A methionine on one of the target's helices marked the site, its nonpolar side chain lying among valine, isoleucine and leucine neighbours. Beside this patch ran a more polar stretch of strands bearing asparagine, threonine, glutamine and glutamate. The target was a bacterial HicB-family nuclease of the RNase H fold, and the binder was a helical minibinder of 68 residues. Every structure and change in binding described here was computed, and none was measured.

Target sequence: MMKLNNCTFTAVFVEEPKGGYSAYVEEIPGANTQGETLDEAKENLKDALQMVLESNKILSQKSVVAGSKSYRETIDLSE

Starting binder sequence: RRRFDFAYALRVAYERVKRGRRLTEEDIEEIYERFVESLERAGLSPATIRRMGRDLLELLIALAELQQ

The two are predicted to dock like this:
């Protein structure tokens, strides 16, 4: 996972009835986790976000028709 | 640190697919069940467990379908 200039992700932490937290990333569907403490939930959420982004990266290639030409470029959002 | 959290469960499947190894229906079921059990032990509500489990399951199935 790379951090884009001036772009960050938003984490939401929800206190669970029996204690602890569930957490998710507003911008990325499916990136979610839980932890017994806020710090644990934060660390677990970062791991979940990284894995979701890596998985989505390879899944997105599924939509390319086999044998098609493709090109890669970096997108810079700093401006 | 929880052993079978969302990131770990997804990584198990992701690494297998990335290495070209088959992700079977049995593998998916085992990963899903272990993840759900970990959430139950953490005391999450049934509604939250269903949502998080569904999110994981969709990713696992999608990863397995890449191997066709």
């Amino acid at each position: 996972m790379m951090k884009l200039n001036n772009c960050t992700f938003t984490a939401v932490f929800v206190e669970e009835p029996k204690g602890g937290y569930s957490a998710y990333v507003e911008e990325i569907p499916g990136a979610n986790t839980q932890g017994e403490t806020l710090d644990e939930a934060k660390e677990n959420l970062k791991d979940a976000l990284q894995m979701v982004l890596e998985s989505n990266k390879i899944l997105s290639q599924k939509s390319v028709v086999a044998g098609s030409k493709s090109y890669r470029e970096t997108i810079d959002l700093s401006e | 640190r929880r052993r079978f959290d969302f990131a770990y469960a997804l990584r198990v499947a992701y690494e297998r697919v990335k290495r070209g190894r088959r992700l079977t229906e049995e593998d998916i079921e085992e990963i899903y069940e272990r993840f759900v059990e970990s959430l139950e032990r953490a005391g999450l509500s049934p509604a939250t467990i269903r949502r998080m489990g569904r999110d994981l399951l969709e990713l696992l199935i999608a990863l397995a379908e890449l191997q066709q």

In the starting model, the binder's first helix laid Leu10, Arg11 and Tyr14 against that methionine, target Met51. Binder Ala7 sat on target Asp47 and Ala48, and binder Phe6 on target Asn32. From a binder loop, Leu44 reached target Glu16 and Gln34. The binder's third helix met target Asn32 through Met52 and Asp55, and target Leu59 through Ala62, Leu63 and Leu66.

Each step mutated the template, meaning the best design so far, and was compared with it.

## Step 1: M52L+L66I

The M52L+L66I variant seemed, in the model, to bind less strongly than the template. Binder Met52 had rested on target Asn32 and Thr33, and binder Leu66 on target Ile58, Leu59 and Lys62. The variant could not be placed reliably, so its contacts were unknown. Altered branching may have spoiled the fit at either position, but the effects could not be separated. Neither mutation was kept.

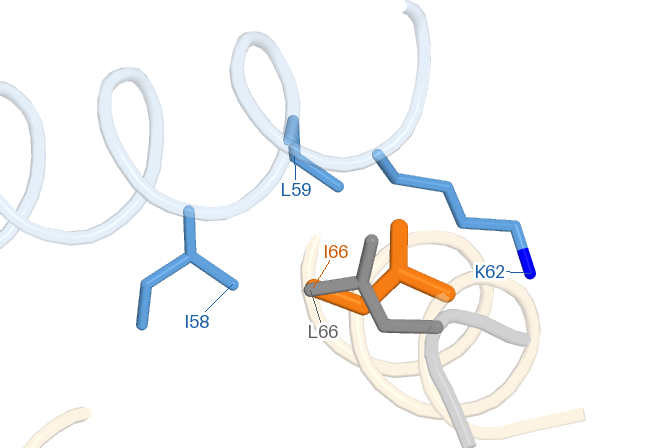
L66I beside target Ile58, Leu59 and Lys62, with the old side chain in gray, the new one in orange and target residues in blue. Only one of the repeated predictions is pictured each time, with dashes for its possible hydrogen bonds; a bond that most other predictions lack is treated as absent in the text.

## Step 2: A42S

In the computational screen, A42S was predicted to weaken binding greatly. Ala42, on the binder's second helix, had only grazed target Gln34, and the serine variant had no dependable position on the target. So slight a contact did not explain so large a loss. Alanine stayed.

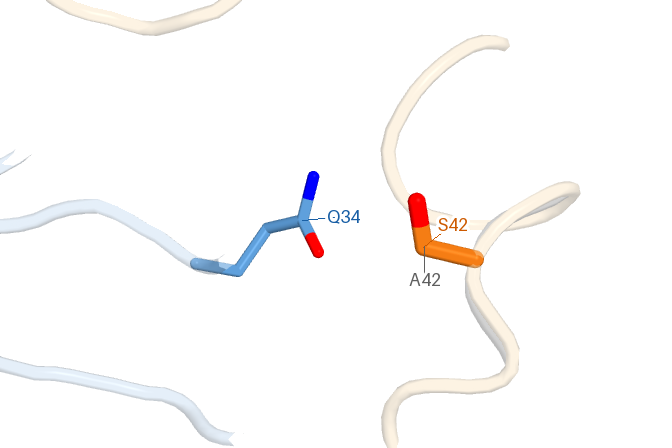
A42S near target Gln34, with the variant laid onto the earlier design's pose.

## Step 3: L63I

The thing to know about L63I was that it weakened the predicted interaction. Binder Leu63 had lain against target Ile58 and Leu59, and with isoleucine the arrangement of the complex became uncertain. The two side chains are equal in size, but isoleucine branches closer to the backbone, which may have suited this helical position less well. The template was unchanged.

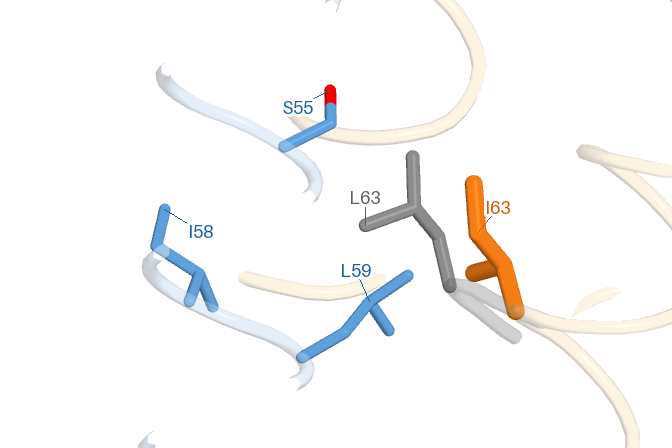
L63I with target Ser55, Ile58 and Leu59.

## Step 4: F6S

With F6S on the binder, computed affinity decreased relative to the template. The ring of binder Phe6 had leaned on target Asn32, while no trustworthy contacts could be assigned to the serine. A small hydroxyl side chain probably could not cover the surface that the ring had covered. Phenylalanine was retained.

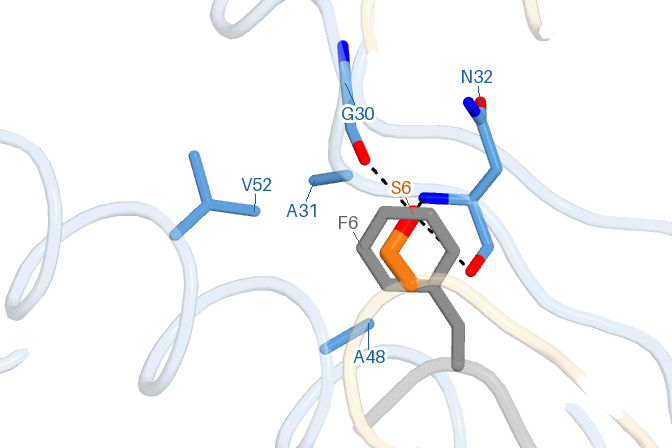
F6S among target Gly30, Ala31, Asn32, Ala48 and Val52.

## Step 5: L10M+L44F

Carrying L10M+L44F, the binder was expected to attach far less firmly. Binder Leu10 had nestled against target Met51, Val52 and Ser55, and binder Leu44 against target Glu16 and Gln34. The model found no convincing placement for the variant. A longer chain at position 10, a rigid ring at position 44, or both could have been responsible, and the pair was dropped.

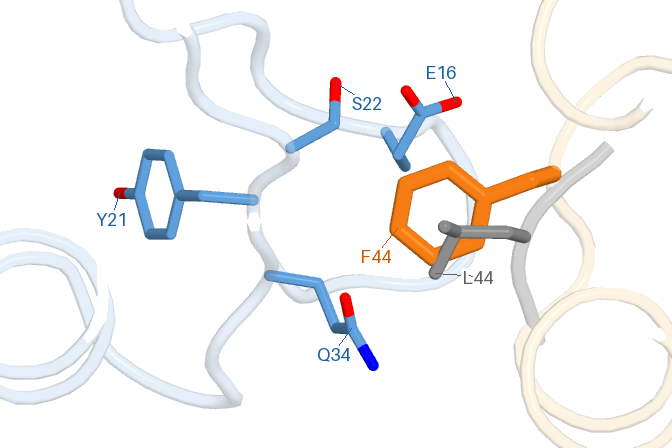
L44F with target Glu16, Tyr21, Ser22 and Gln34.

## Step 6: Y8R

The Y8R variant appeared, by prediction, to bind more strongly than the template. Neither tyrosine nor arginine at this position on the binder's first helix made lasting contact with the target. Elsewhere, however, binder Arg3 gained a salt bridge to target Glu36. The benefit was presumably indirect, perhaps arising from added positive charge or a small shift of the binder's N-terminus. Y8R entered the template.

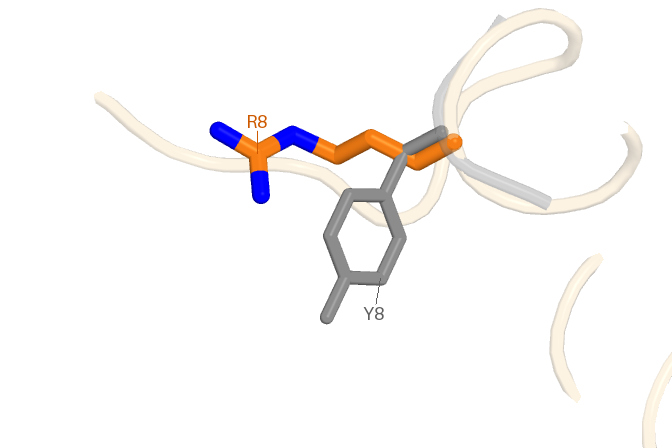
Y8R on the binder, with no target residue close enough to be drawn.

## Step 7: L44A

The screen predicted that L44A would leave binding about unchanged. Where binder Leu44 had pressed against target Glu16 and Gln34, alanine only brushed Glu16. Meanwhile binder Thr48 gained a hydrogen bond to that glutamate, which may have made up for the lost packing. The template kept leucine.

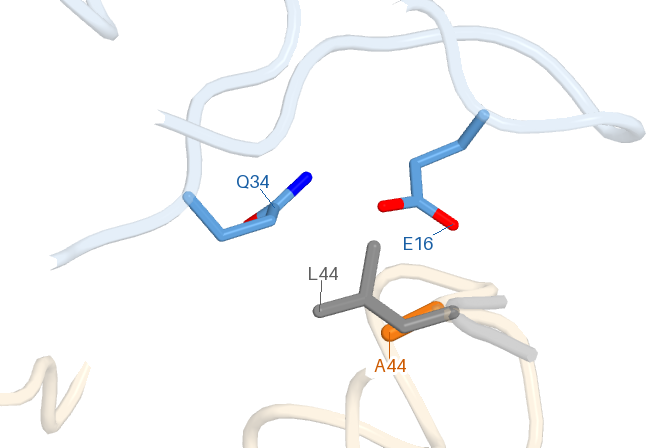
L44A beside target Glu16 and Gln34.

## Step 8: A62Q

The main point about A62Q was that it left the modelled interaction much as it was. Alanine and glutamine at binder position 62 both rested on target Leu59. The longer side chain found no additional partner for its amide, suggesting that there was room here but little to gain from filling it this way. The mutation was not carried forward.

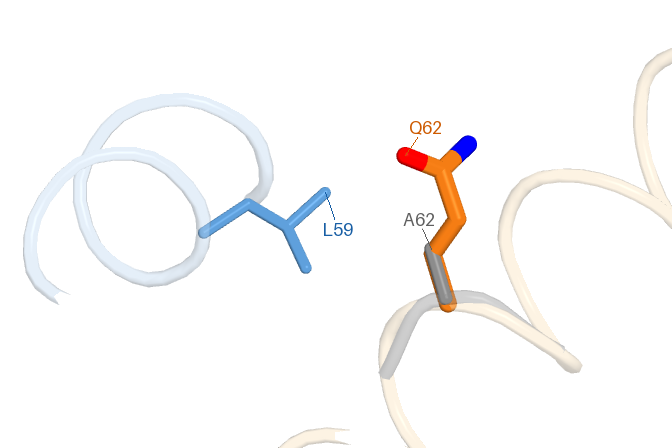
A62Q next to target Leu59.

## Step 9: L63M

For the L63M variant, predicted affinity fell below that of the template. Binder Leu63 had engaged target Ile58 and Leu59, whereas methionine settled against target Ser55, trading nonpolar partners for a small polar one. Together with L63I, this suggested that the position depended on leucine's shape as well as its hydrophobicity. Leucine remained.

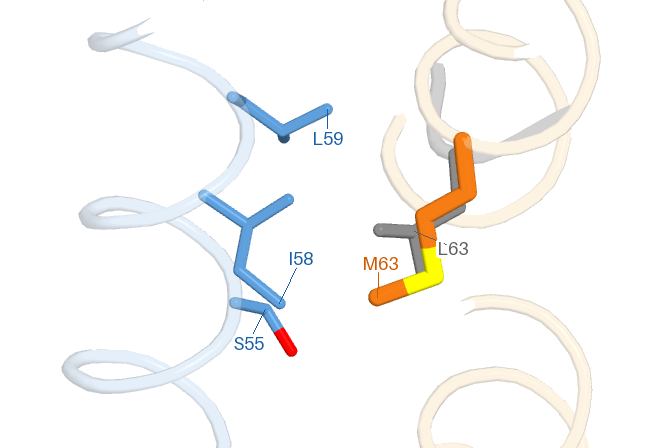
L63M with target Ser55, Ile58 and Leu59.

## Step 10: L59F

With L59F, the binder was predicted to hold the target much less firmly. The binder's own Leu59, on its third helix, had made only light contact with target Val52, Asn56 and Leu59. The phenylalanine variant could not be positioned with confidence. Light contact need not mean spare room, and the ring may have been too bulky for the gap. The mutation was set aside.

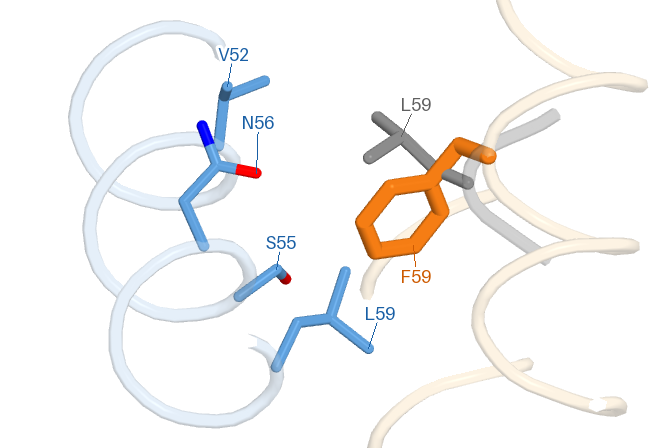
Binder mutation L59F among target Val52, Ser55, Asn56 and Leu59.

## Step 11: L44Y

In the model, the L44Y variant seemed to bind far less strongly than the template. Binder Leu44 had lain across target Glu16 and Gln34, but tyrosine left the binding geometry unresolved. Since alanine had been tolerated, an ill-fitting ring was a likelier cause than the loss of leucine. That agreed with step 5, although L44F had not been tested alone. The template stood.

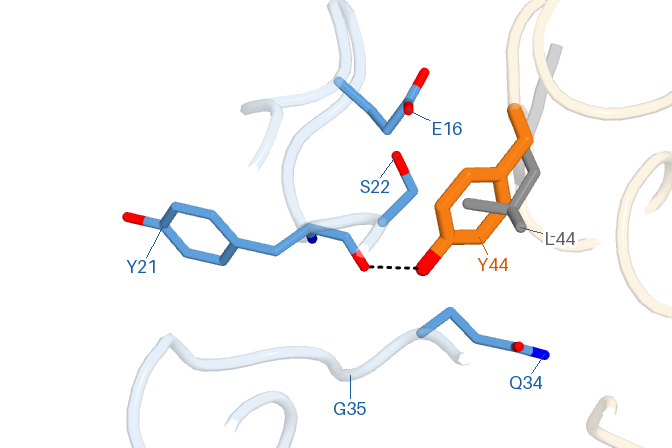
L44Y with target Glu16, Tyr21, Ser22, Gln34 and Gly35.

## Step 12: R3N

R3N was predicted in the screen to make little difference to binding. Binder Arg3 had formed the salt bridge to target Glu36, and asparagine merely skimmed target Gln34. Losing the bridge at no evident cost cast doubt on it as the whole explanation for step 6. Arginine stayed in the template.

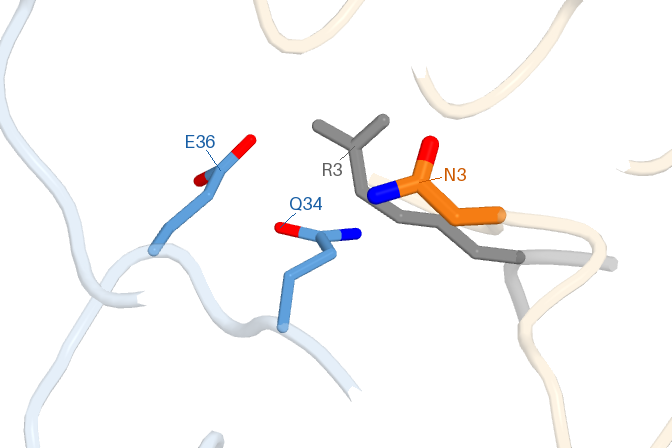
R3N near target Gln34 and Glu36.

## Step 13: R1Q+F6W

What mattered about R1Q+F6W was that it sharply weakened the computed interaction. Binder Arg1 had scarcely reached target Glu36, while binder Phe6 lay against target Gly30 and Asn32 in this template. No reliable complex emerged for the variant. Tryptophan's larger ring system was a plausible cause, but a contribution from R1Q could not be excluded. Both were discarded.

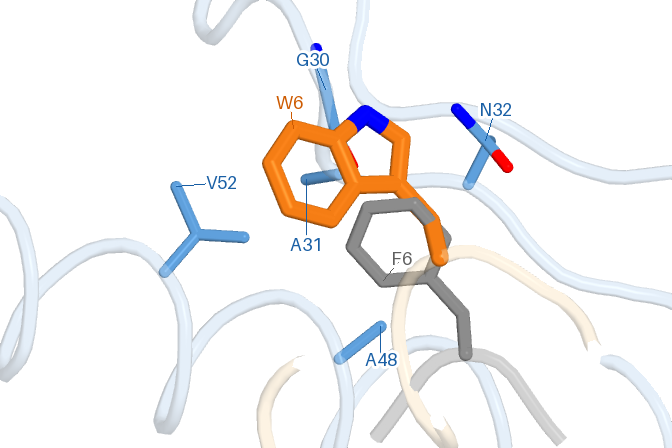
F6W among target Gly30, Ala31, Asn32, Ala48 and Val52.

## Step 14: L44M

With L44M on the binder, predicted affinity increased relative to the template. Methionine kept leucine's contacts with target Glu16 and Gln34. In addition, binder Ser45 and Thr48 gained hydrogen bonds to target Glu16, and Thr48 also settled against it.

The flexible, unbranched side chain may have let these neighbours approach the glutamate while still filling its own space. That reading fitted the other variants: alanine had allowed the Thr48 bond but given up packing, and the designs with rigid rings had fared badly. L44M joined the template.

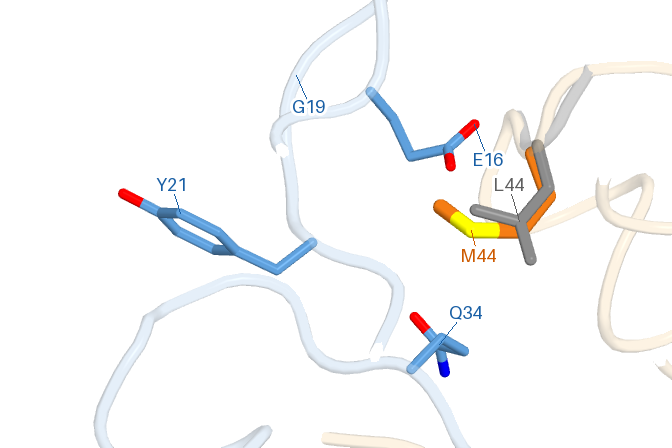
L44M with target Glu16, Gly19, Tyr21 and Gln34.

## Step 15: M52Q

Carrying M52Q, the binder was expected to attach more firmly. Binder Met52 had rested on target Asn32 and Thr33. Glutamine stayed against Asn32 and formed a hydrogen bond to the backbone of Thr33, while binder Phe6 regained its contact with target Gly30.

Glutamine has roughly methionine's reach but ends in an amide, which can pair with exposed backbone groups on a strand. That probably suited this polar surface better. M52Q was carried forward.

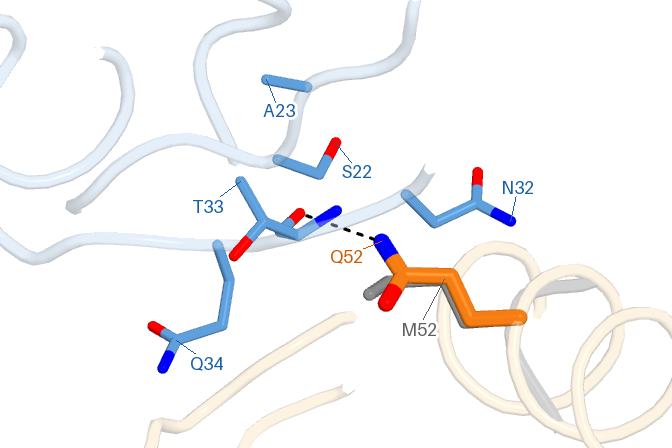
M52Q beside target Ser22, Ala23, Asn32, Thr33 and Gln34.

## Step 16: R19A

The R19A variant seemed to bind about as strongly as the template in the predictions. Position 19, on the binder's first helix, had no persistent contact with the target as either arginine or alanine, which was consistent with the lack of effect. The template kept arginine.

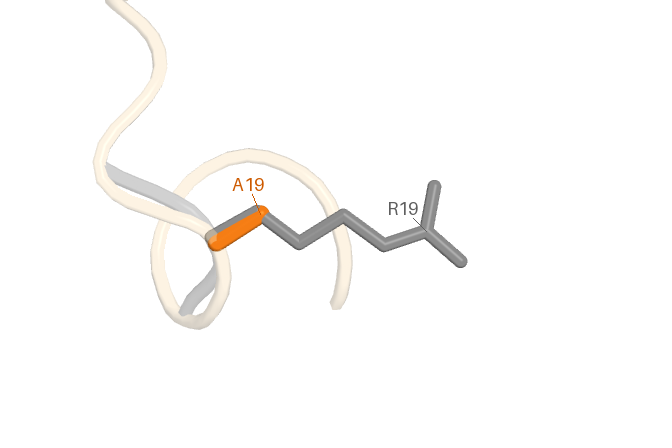
R19A on the binder, with no target residue near enough to be shown.

## Step 17: F6A+Q52T

In the screen, F6A+Q52T was predicted to weaken binding severely. Binder Phe6 had covered target Gly30 and Asn32, and binder Gln52 had lain along Asn32 while bonding to the backbone of target Thr33. The variant's placement was too uncertain to show new contacts. Shortening both side chains probably removed support around target Asn32, though each mutation's share was unknown. Neither was adopted.

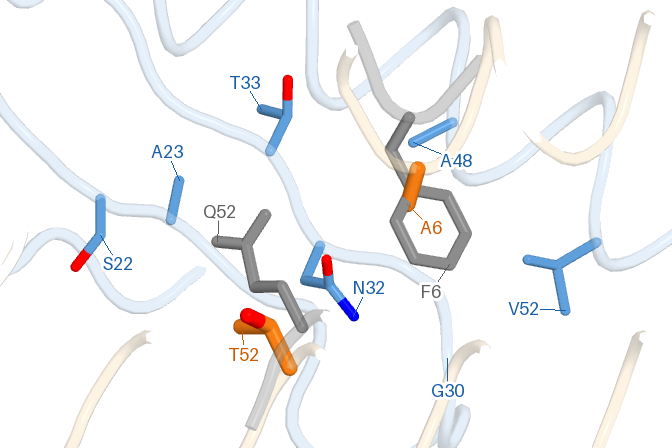
F6A+Q52T with target residues including Gly30, Asn32, Thr33, Ala48 and Val52.

## Step 18: R1S+D5Y

The thing to note about R1S+D5Y was that it strengthened the predicted interaction. Binder position 1 had no stable target contact before or after. Binder Asp5 had only grazed target Thr33 and Asn44, whereas tyrosine lay against target Gln34 and Asn44 and formed a hydrogen bond to target Glu40.

Tyrosine offers a broad ring for packing and a hydroxyl that can donate to a carboxylate, which aspartate would tend to repel. The contacts therefore pointed toward D5Y, but no variant isolated it, so the gain belonged to the pair. Both entered the template.

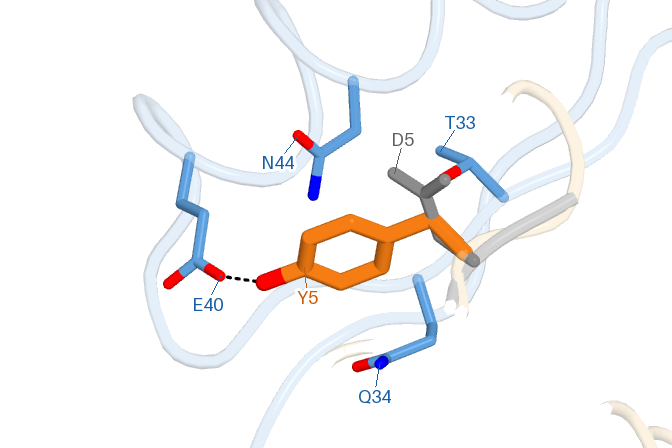
D5Y with target Thr33, Gln34, Glu40 and Asn44.

## Step 19: L10K

For the L10K variant, computed affinity dropped far below that of the template. Binder Leu10 had sat against target Met51 and Val52, and with lysine the model could not settle on a bound arrangement. Burying a charge against nonpolar side chains is costly, which probably accounted for the loss. The earlier pair containing L10M had also fared badly, so shape may have mattered too. Leucine was kept.

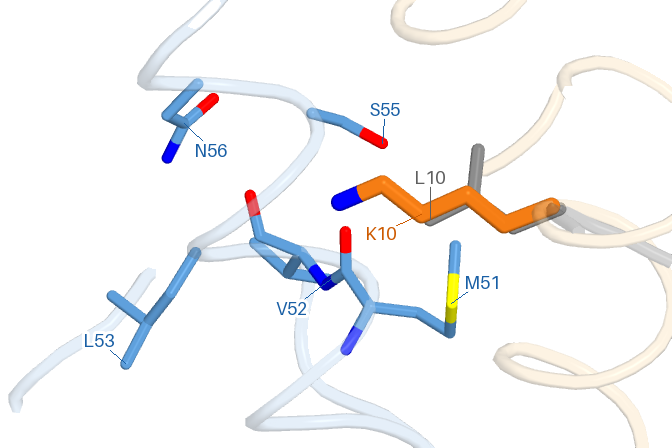
L10K near target Met51, Val52, Leu53, Ser55 and Asn56, with the variant laid onto the earlier design's pose.

## The resulting design and its interface

The best design overall was the template from step 18, carrying R1S+D5Y+Y8R+L44M+M52Q. It was predicted to bind far better than the starting design, and its interface was modelled with confidence.

Final binder sequence: SRRFYFARALRVAYERVKRGRRLTEEDIEEIYERFVESLERAGMSPATIRRQGRDLLELLIALAELQQ

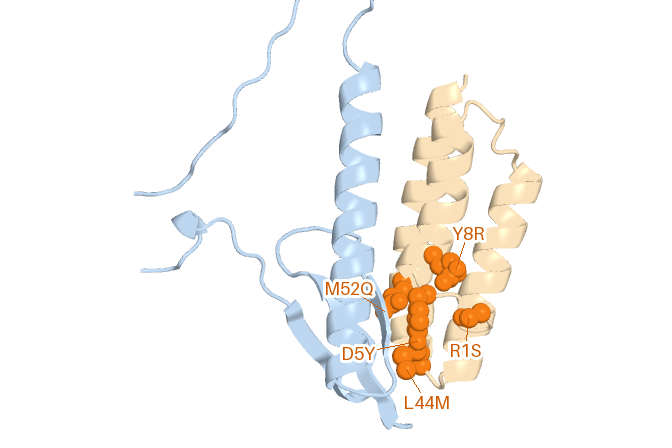
The whole final complex, with the target in pale blue, the binder in pale orange and the side chains that differ from the start as orange spheres.

Along the target's helix, the predictions favored keeping the original nonpolar contacts: binder Leu10 on target Met51 and Val52, and binder Leu63 on target Ile58 and Leu59. Binder Leu66 shared the latter patch but was changed only as part of a pair. Binder Ala7, Arg11 and Tyr14 also lined this helix, and binder Asp55 bonded to target Asn32 on the neighbouring strand, though no alternatives to these were tested.

On the polar side of the site, the predictions favored packing combined with hydrogen bonds. This meant phenylalanine at binder position 6 over target Gly30 and Asn32, and glutamine at binder position 52 to reach the backbone of target Thr33. It also meant a flexible methionine at binder position 44, with neighbouring Ser45 and Thr48 bonding to target Glu16. Binder Tyr5, favored in combination with Ser1, extended the interface to target Glu40. Arginine at binder position 8 helped without a steady contact of its own, while the mutations tried at positions 3, 19 and 62 made little difference.

The predictions disfavored tyrosine at binder position 44, phenylalanine at 59, lysine at 10, isoleucine or methionine at 63, and serine at 6 or, for unclear reasons, at 42. Overall, they favored a binder that met the target's nonpolar helix with well-fitted leucines and offered hydrogen-bonding partners to its strands and glutamates without crowding them.